A tyrosine on a helix is the landmark of this site on glycine cleavage system protein H from Lactobacillaceae, and the starting nanobody gathers around its ring. Every structure and binding outcome here comes from computation rather than measurement.

Target: MINMAGTIDDSRYFWKARATDGNFRIGLSDAAREEFGEISSVTFSTSDKEIRDGHDFLTLESPNTVSDTTVLHSPESGEVVRFHTELLYQPDLINSADRNKNWIVEVY

Starting nanobody: QVQLQESGGGLVQAGGSLRLSCAASGNITSNFAFGWYRQAPGKEREFVAGIDEEGTSYADSVKGRFTISRDNAKNTVYLQMNSLKPEDTAVYYCAAFDLSTFAKYWGQGTQVTVSS

Predicted structure:
């Protein structure tokens, strides 16, 4: 999806909420889970300490086909506190509706 | 580059125990996480246990029976499997994850067969 500024807008696939330390978490929304189905692999598109609105952010794979790779683009710009790196080795966490499990990144 | 070699699989009676080992070699740093996965015939590969700097995690089906541990001096990860059940029969895979680059590495697997 491309917004009025020509930037890819995947924001409907993410939720954003304030964490207890005052930072923000971004995670996978119910809309994304409904649209993409069961996810078998999660890879972050960058290990940089920064995410950038409309840039590659997250790569998801489905068990249905090897060609069902989806690249989602960051819904905002921000400085990364940490990625949810457990998703790399326990990707089923992103299939949960529990926001303590399906979060992707924490930003300042 | 990281290479992983699993060992310790075999045939065991239900209720028995096995210890799997995963010897890791290559450029291993403290930023690596490790996991054990298993795949039974006709099923998708599933997470069993993971270990990183913050601790360990387990699939619900193995919690209380399996223990993951790591010996950093030997670059070896272990899976202690107790109270084994026939439904634990699978090929068990070790995997390593570079948390700084997000690279993933897989072993070739070791067969565990639990008989009644």

Numbering runs sequentially along each chain, without antibody conventions. The tyrosine is target Y89. Binder A33, F47, F97 and L99 rest against it, while Y37 and D52 both touch it and hydrogen-bond to it. Nearby, binder F102 lies across target F44, T46, S47, F83 and L88. Each mutant is built on the parent, the best design up to that point. All edits are to the binder.

We begin with F97W+D98P+K104R in CDR3. F97 touches target L88 and Y89, D98 has no lasting contact, and K104 hydrogen-bonds to target S41 and the V42 backbone. Predicted affinity rises sharply, and this mutant becomes the parent. W97 keeps the same partners, P98 stays clear of the target, and R104 only grazes S41. In CDR2, D52 gains hydrogen bonds to target T85 and the E86 backbone, and S57 gains one to E86. A larger ring and a stiffer loop may seat the binder better, but the credit cannot be divided.

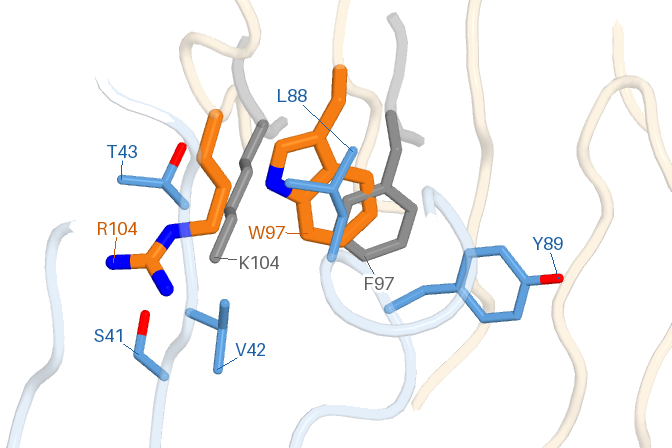
F97W and K104R near target S41, V42, L88 and Y89, with old side chains gray, new ones orange and target residues blue. These views use one predicted model apiece and draw its polar contacts as dashes; only those that persist from model to model count as bonds in the text.

Next is G50S+S57G+R104L. G50, in CDR2, brushes target Y89, S57 hydrogen-bonds to target E86, and R104 grazes target S41. In the model, this looks like a much worse binder than the parent. No reliable binding arrangement emerges, so contacts cannot explain the loss. One possibility is that serine crowds a space that only glycine fits.

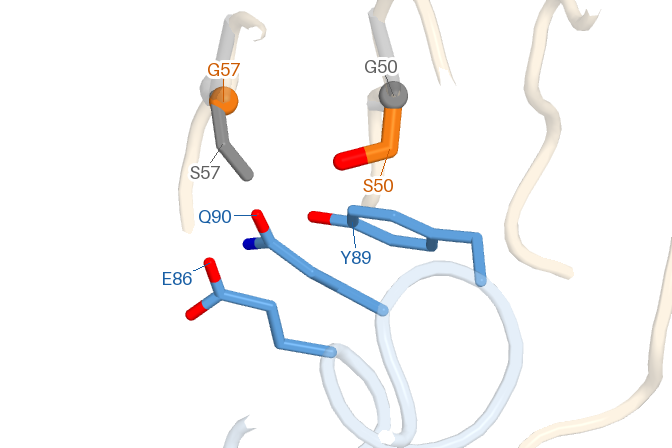
S57G and G50S, overlaid on the parent's pose, near target E86, Y89 and Q90.

In F34Y+F102L+R104M, CDR1 residue F34 only skims target Y89, F102 covers the patch around target F44 and L88, and R104 grazes target S41. If these edits were made, binding would probably be badly compromised. The model cannot place the binder with confidence. Losing the broad ring at 102 is a plausible cause, though two other edits accompany it.

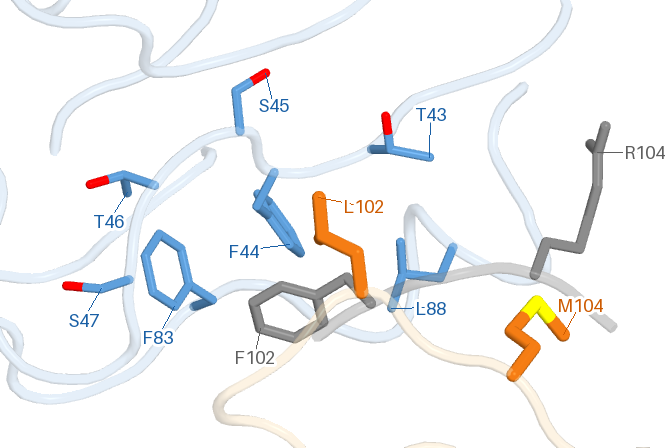
F102L and R104M near target F44, T46, S47, F83 and L88.

G50S+W97L+S100D changes the glycine beside target Y89, the tryptophan against target L88 and Y89, and a CDR3 serine whose backbone hydrogen-bonds to target S47. The model reports greatly impaired binding and no dependable pose. Leucine offers less surface than tryptophan, and aspartate brings a charge to the interface; either could contribute, as could the serine at 50.

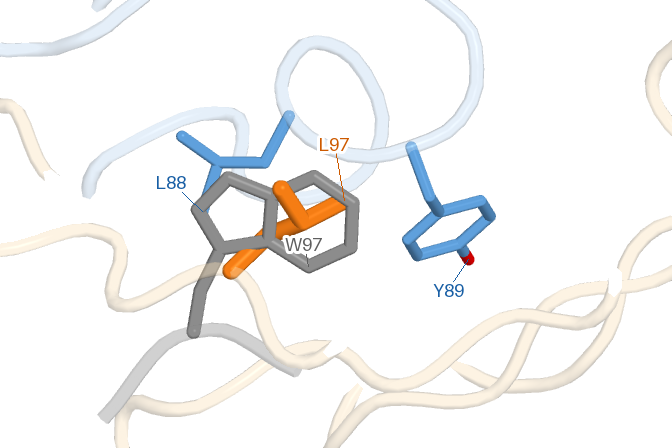
W97L, overlaid on the parent's pose, beside target L88 and Y89.

F102I alone replaces the ring lying across target F44, T46, S47, F83 and L88. The predicted verdict is a severely impaired binder, with no trustworthy placement. Here the cause is isolated. Isoleucine is also hydrophobic, so the patch probably needs the reach and flat face of phenylalanine.

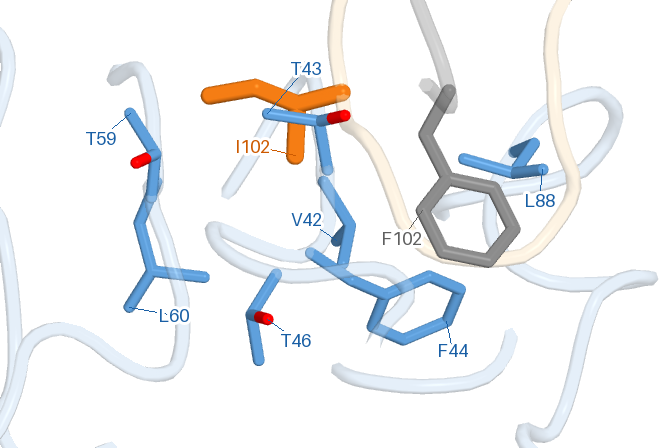
F102I, overlaid on the parent's pose, near target T43, F44, T46 and L88.

A33V enlarges a CDR1 side chain that touches target Y89. Predicted affinity increases, and this mutant becomes the parent. V33 reaches target T85 as well as Y89. Binder S57 now leans on Y89 and F102 on T85, although D52 loses its hydrogen bond to Y89. The extra methyl groups probably fill spare room against the helix, outweighing the lost bond.

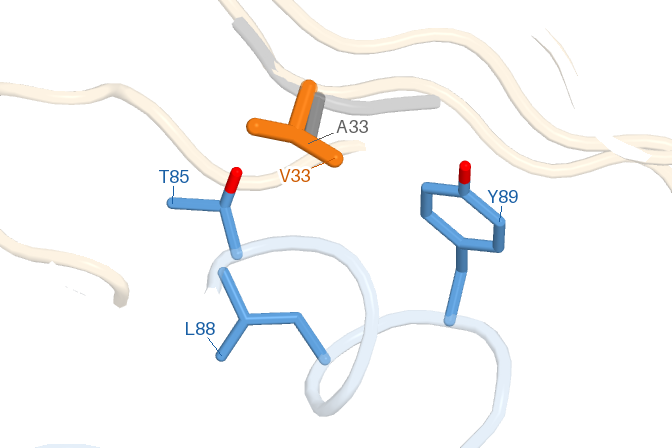
A33V beside target T85, L88 and Y89.

Now consider F34Y+I51V+S57G. F34 and the CDR2 residue I51 hardly reach target Y89, whereas S57 touches it and hydrogen-bonds to target E86. This mutant looks like a better binder in the model, and all three edits carry forward. Y34 and V51 remain peripheral, while the G57 backbone hydrogen-bonds to Y89. Binder D52 settles against target T85 and R104 bonds to target S41, but binder E54 loses a salt bridge with target R82. Glycine may let the backbone approach the tyrosine, though its share is not isolated. Notice that F34Y and S57G each appeared in a losing mutant: a combination's result does not pass to every member.

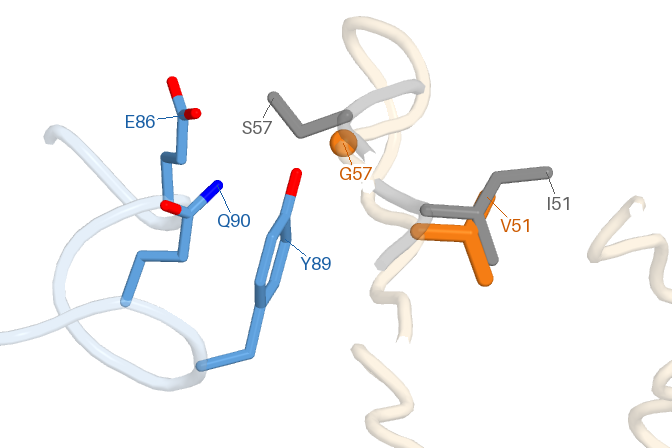
S57G and I51V near target E86, Y89 and Q90.

V33W+G57R+L99G alters the valine now touching target T85, L88 and Y89, the glycine bonded to Y89, and a CDR3 leucine that by now just skims target S47. With these edits, binding would be expected to suffer heavily. The binder adopts a different pose, with W33 against target R18 and F24, R57 bonded to the target A19 backbone, and G99 making no lasting contact. The two bulky newcomers probably cannot fit beside the helix.

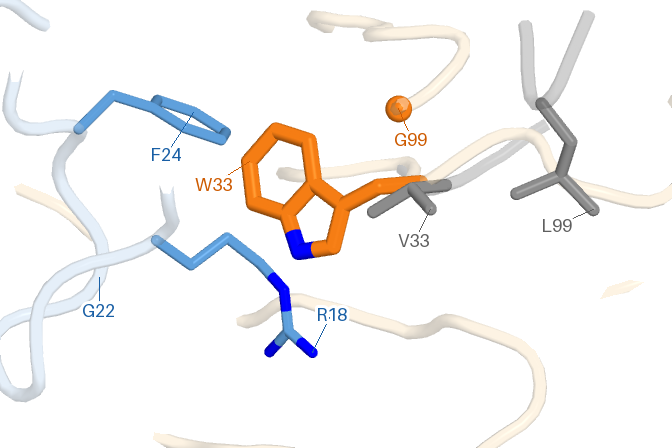
V33W and L99G, with the parent overlaid on the mutant's pose, near target R18, G22 and F24.

In G50S+S100L+R104P, G50 borders target Y89 and the S100 backbone bonds to target S47. R104 hydrogen-bonds to target S41 and forms a salt bridge with target E61. Modelled binding is far weaker, and no convincing complex forms. Proline can make neither of arginine's interactions and may distort the loop. G50S is again present, and again not alone.

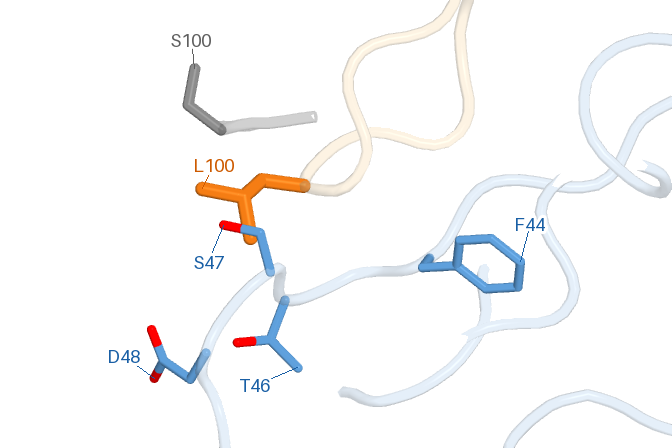
S100L, overlaid on the parent's pose, near target F44, T46, S47 and D48.

V33A+G57S+S100V restores two starting residues at the target helix, where V33 touches T85, L88 and Y89 and G57 bonds to Y89. It also replaces the serine bonded to target S47. The computed verdict is a much poorer binder, without a credible pose. Alanine and serine supported a pose earlier, so suspicion falls on the branched valine at 100, or on the combination.

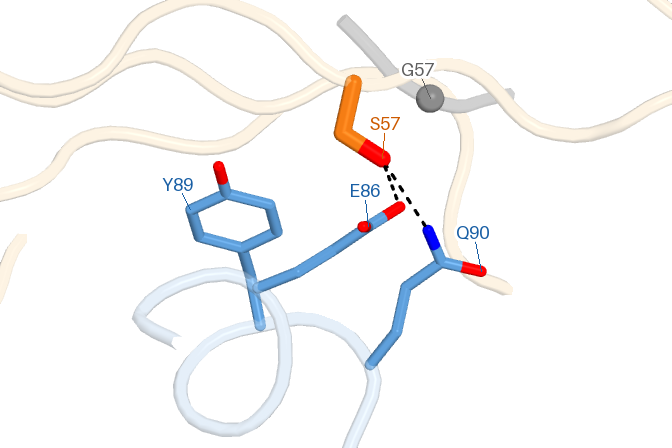
G57S near target E86, Y89 and Q90.

Y34R+V51A+G55S changes one CDR1 and two CDR2 residues, all in only glancing contact with target Y89. Predicted affinity drops steeply, and the binder's position is uncertain. Such slight contacts do not explain the loss. These residues may instead support the fold and loop shapes that present the contacting side chains.

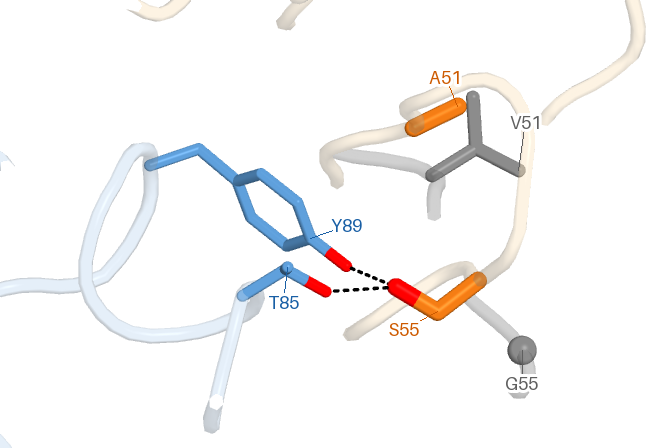
G55S and V51A near target T85 and Y89.

In G50E+V51I+D52T, G50 and V51 skim target Y89. D52 rests on target T85 and Y89 and hydrogen-bonds to T85 and the E86 backbone. The mutant is predicted to be a far worse binder than the parent, with no settled pose. Isoleucine at 51 was tolerated earlier, so likelier causes are the loss of the carboxylate at 52 and a large, charged side chain at 50.

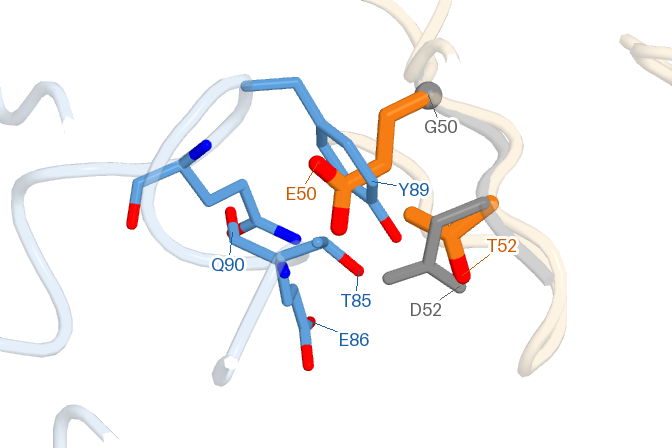
D52T and G50E, overlaid on the parent's pose, near target T85, E86, Y89 and Q90.

F102L now comes alone, replacing the ring that touches target F44, T46, S47, F83, T85 and L88. If it were made, binding would probably be greatly weakened. L102 keeps F44 and S47 but loses T46, F83, T85 and L88, and binder D52 no longer rests against T85. Leucine seems too small to span the gap from the target's strand and loop to its helix.

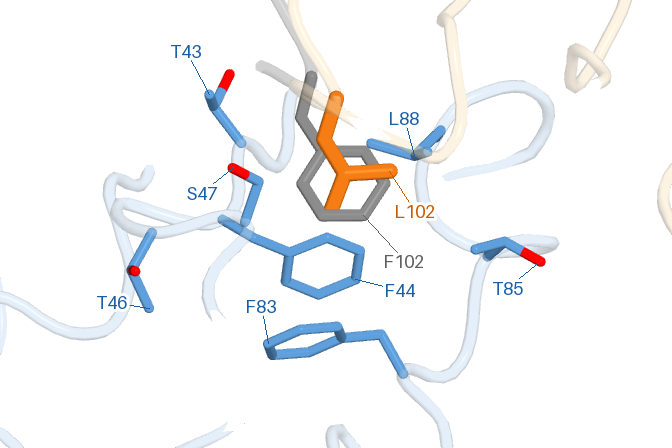
F102L among target F44, T46, S47, F83, T85 and L88.

V51M+G55P+F102V changes two CDR2 residues at the fringe of target Y89, along with that same widely contacting ring. The model gives strongly impaired binding and no reliable arrangement. Valine is smaller still than leucine or isoleucine, which could suffice, and proline may also strain the CDR2 turn.

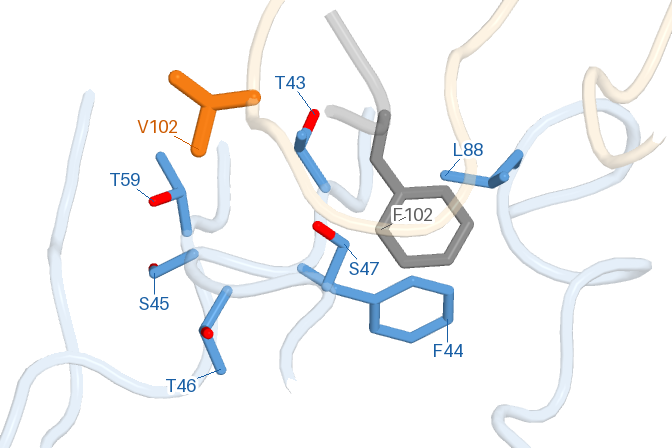
F102V, overlaid on the parent's pose, near target F44, T46, S47 and L88.

G50N+D52N+T56N puts asparagines into CDR2. G50 and T56 only brush target Y89, while D52 bonds to target T85 and the E86 backbone. The predicted verdict is a greatly impaired binder that the model cannot place securely. Asparagine keeps aspartate's shape but swaps a hydrogen-bond acceptor for a donor, which may suit the helix poorly. Crowding at 50 is equally possible.

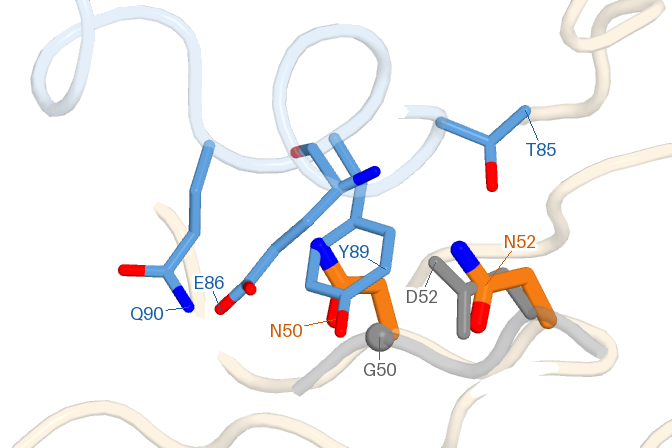
D52N and G50N, overlaid on the parent's pose, near target T85, E86, Y89 and Q90.

W97M+S100T+T101L lies within CDR3. W97 touches target L88 and Y89, the S100 backbone bonds to target S47, and T101 skims target F44 and S47. Predicted affinity falls a long way, and the pose shifts. M97 keeps both partners, T100 rests on target T46 and S47 without the backbone bond, and L101 grazes target T43. Binder F102 trades target F44 and T46 for T43 and T59, and L99 gains target T85 as V33 loses it. The edits together appear to pull F102 off its preferred patch.

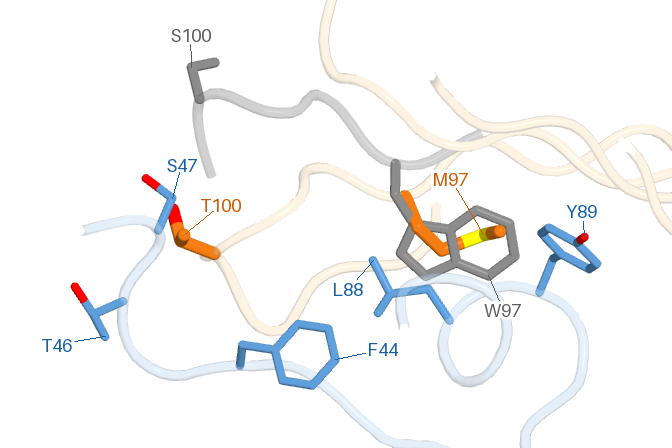
S100T and W97M, with the parent overlaid on the mutant's pose, near target F44, T46, S47, L88 and Y89.

The best design overall carries A33V+F34Y+I51V+S57G+F97W+D98P+K104R. It is predicted to bind far better than the starting nanobody, and its interface is modelled with confidence.

Final nanobody: QVQLQESGGGLVQAGGSLRLSCAASGNITSNFVYGWYRQAPGKEREFVAGVDEEGTGYADSVKGRFTISRDNAKNTVYLQMNSLKPEDTAVYYCAAWPLSTFARYWGQGTQVTVSS

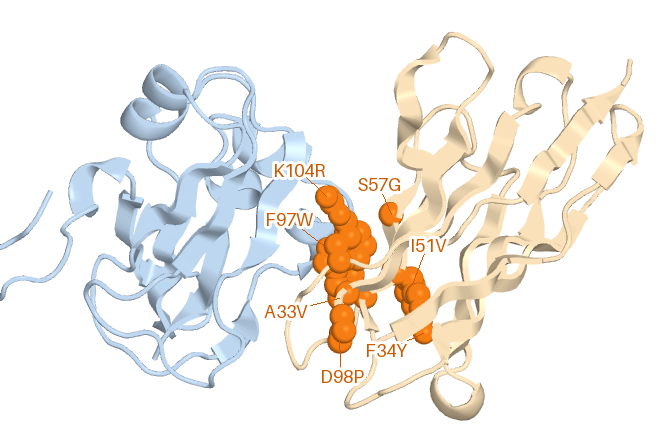
The final complex, with the target pale blue, the binder pale orange and side chains that differ from the start as orange spheres.

The predictions favor a binder that encloses target Y89 and covers the neighboring patch around target F44 and L88. The clearest requirements, each backed by single edits, are the aromatic F102 across that patch and a modest hydrophobic side chain, valine, at 33. With less certainty, they favor a large ring at 97, aspartate at 52 for bonding to the helix, and glycine at 57, alongside the untested framework contacts Y37 and F47. At the edge, they favor S100 with its backbone bond to target S47, and arginine at 104 for target S41 and E61.

The predictions argue most firmly against aliphatic replacements for F102. On evidence from combined edits only, they also discourage any side chain at 50, bulk at 33 and 57, and replacing D52, G55, W97 or S100.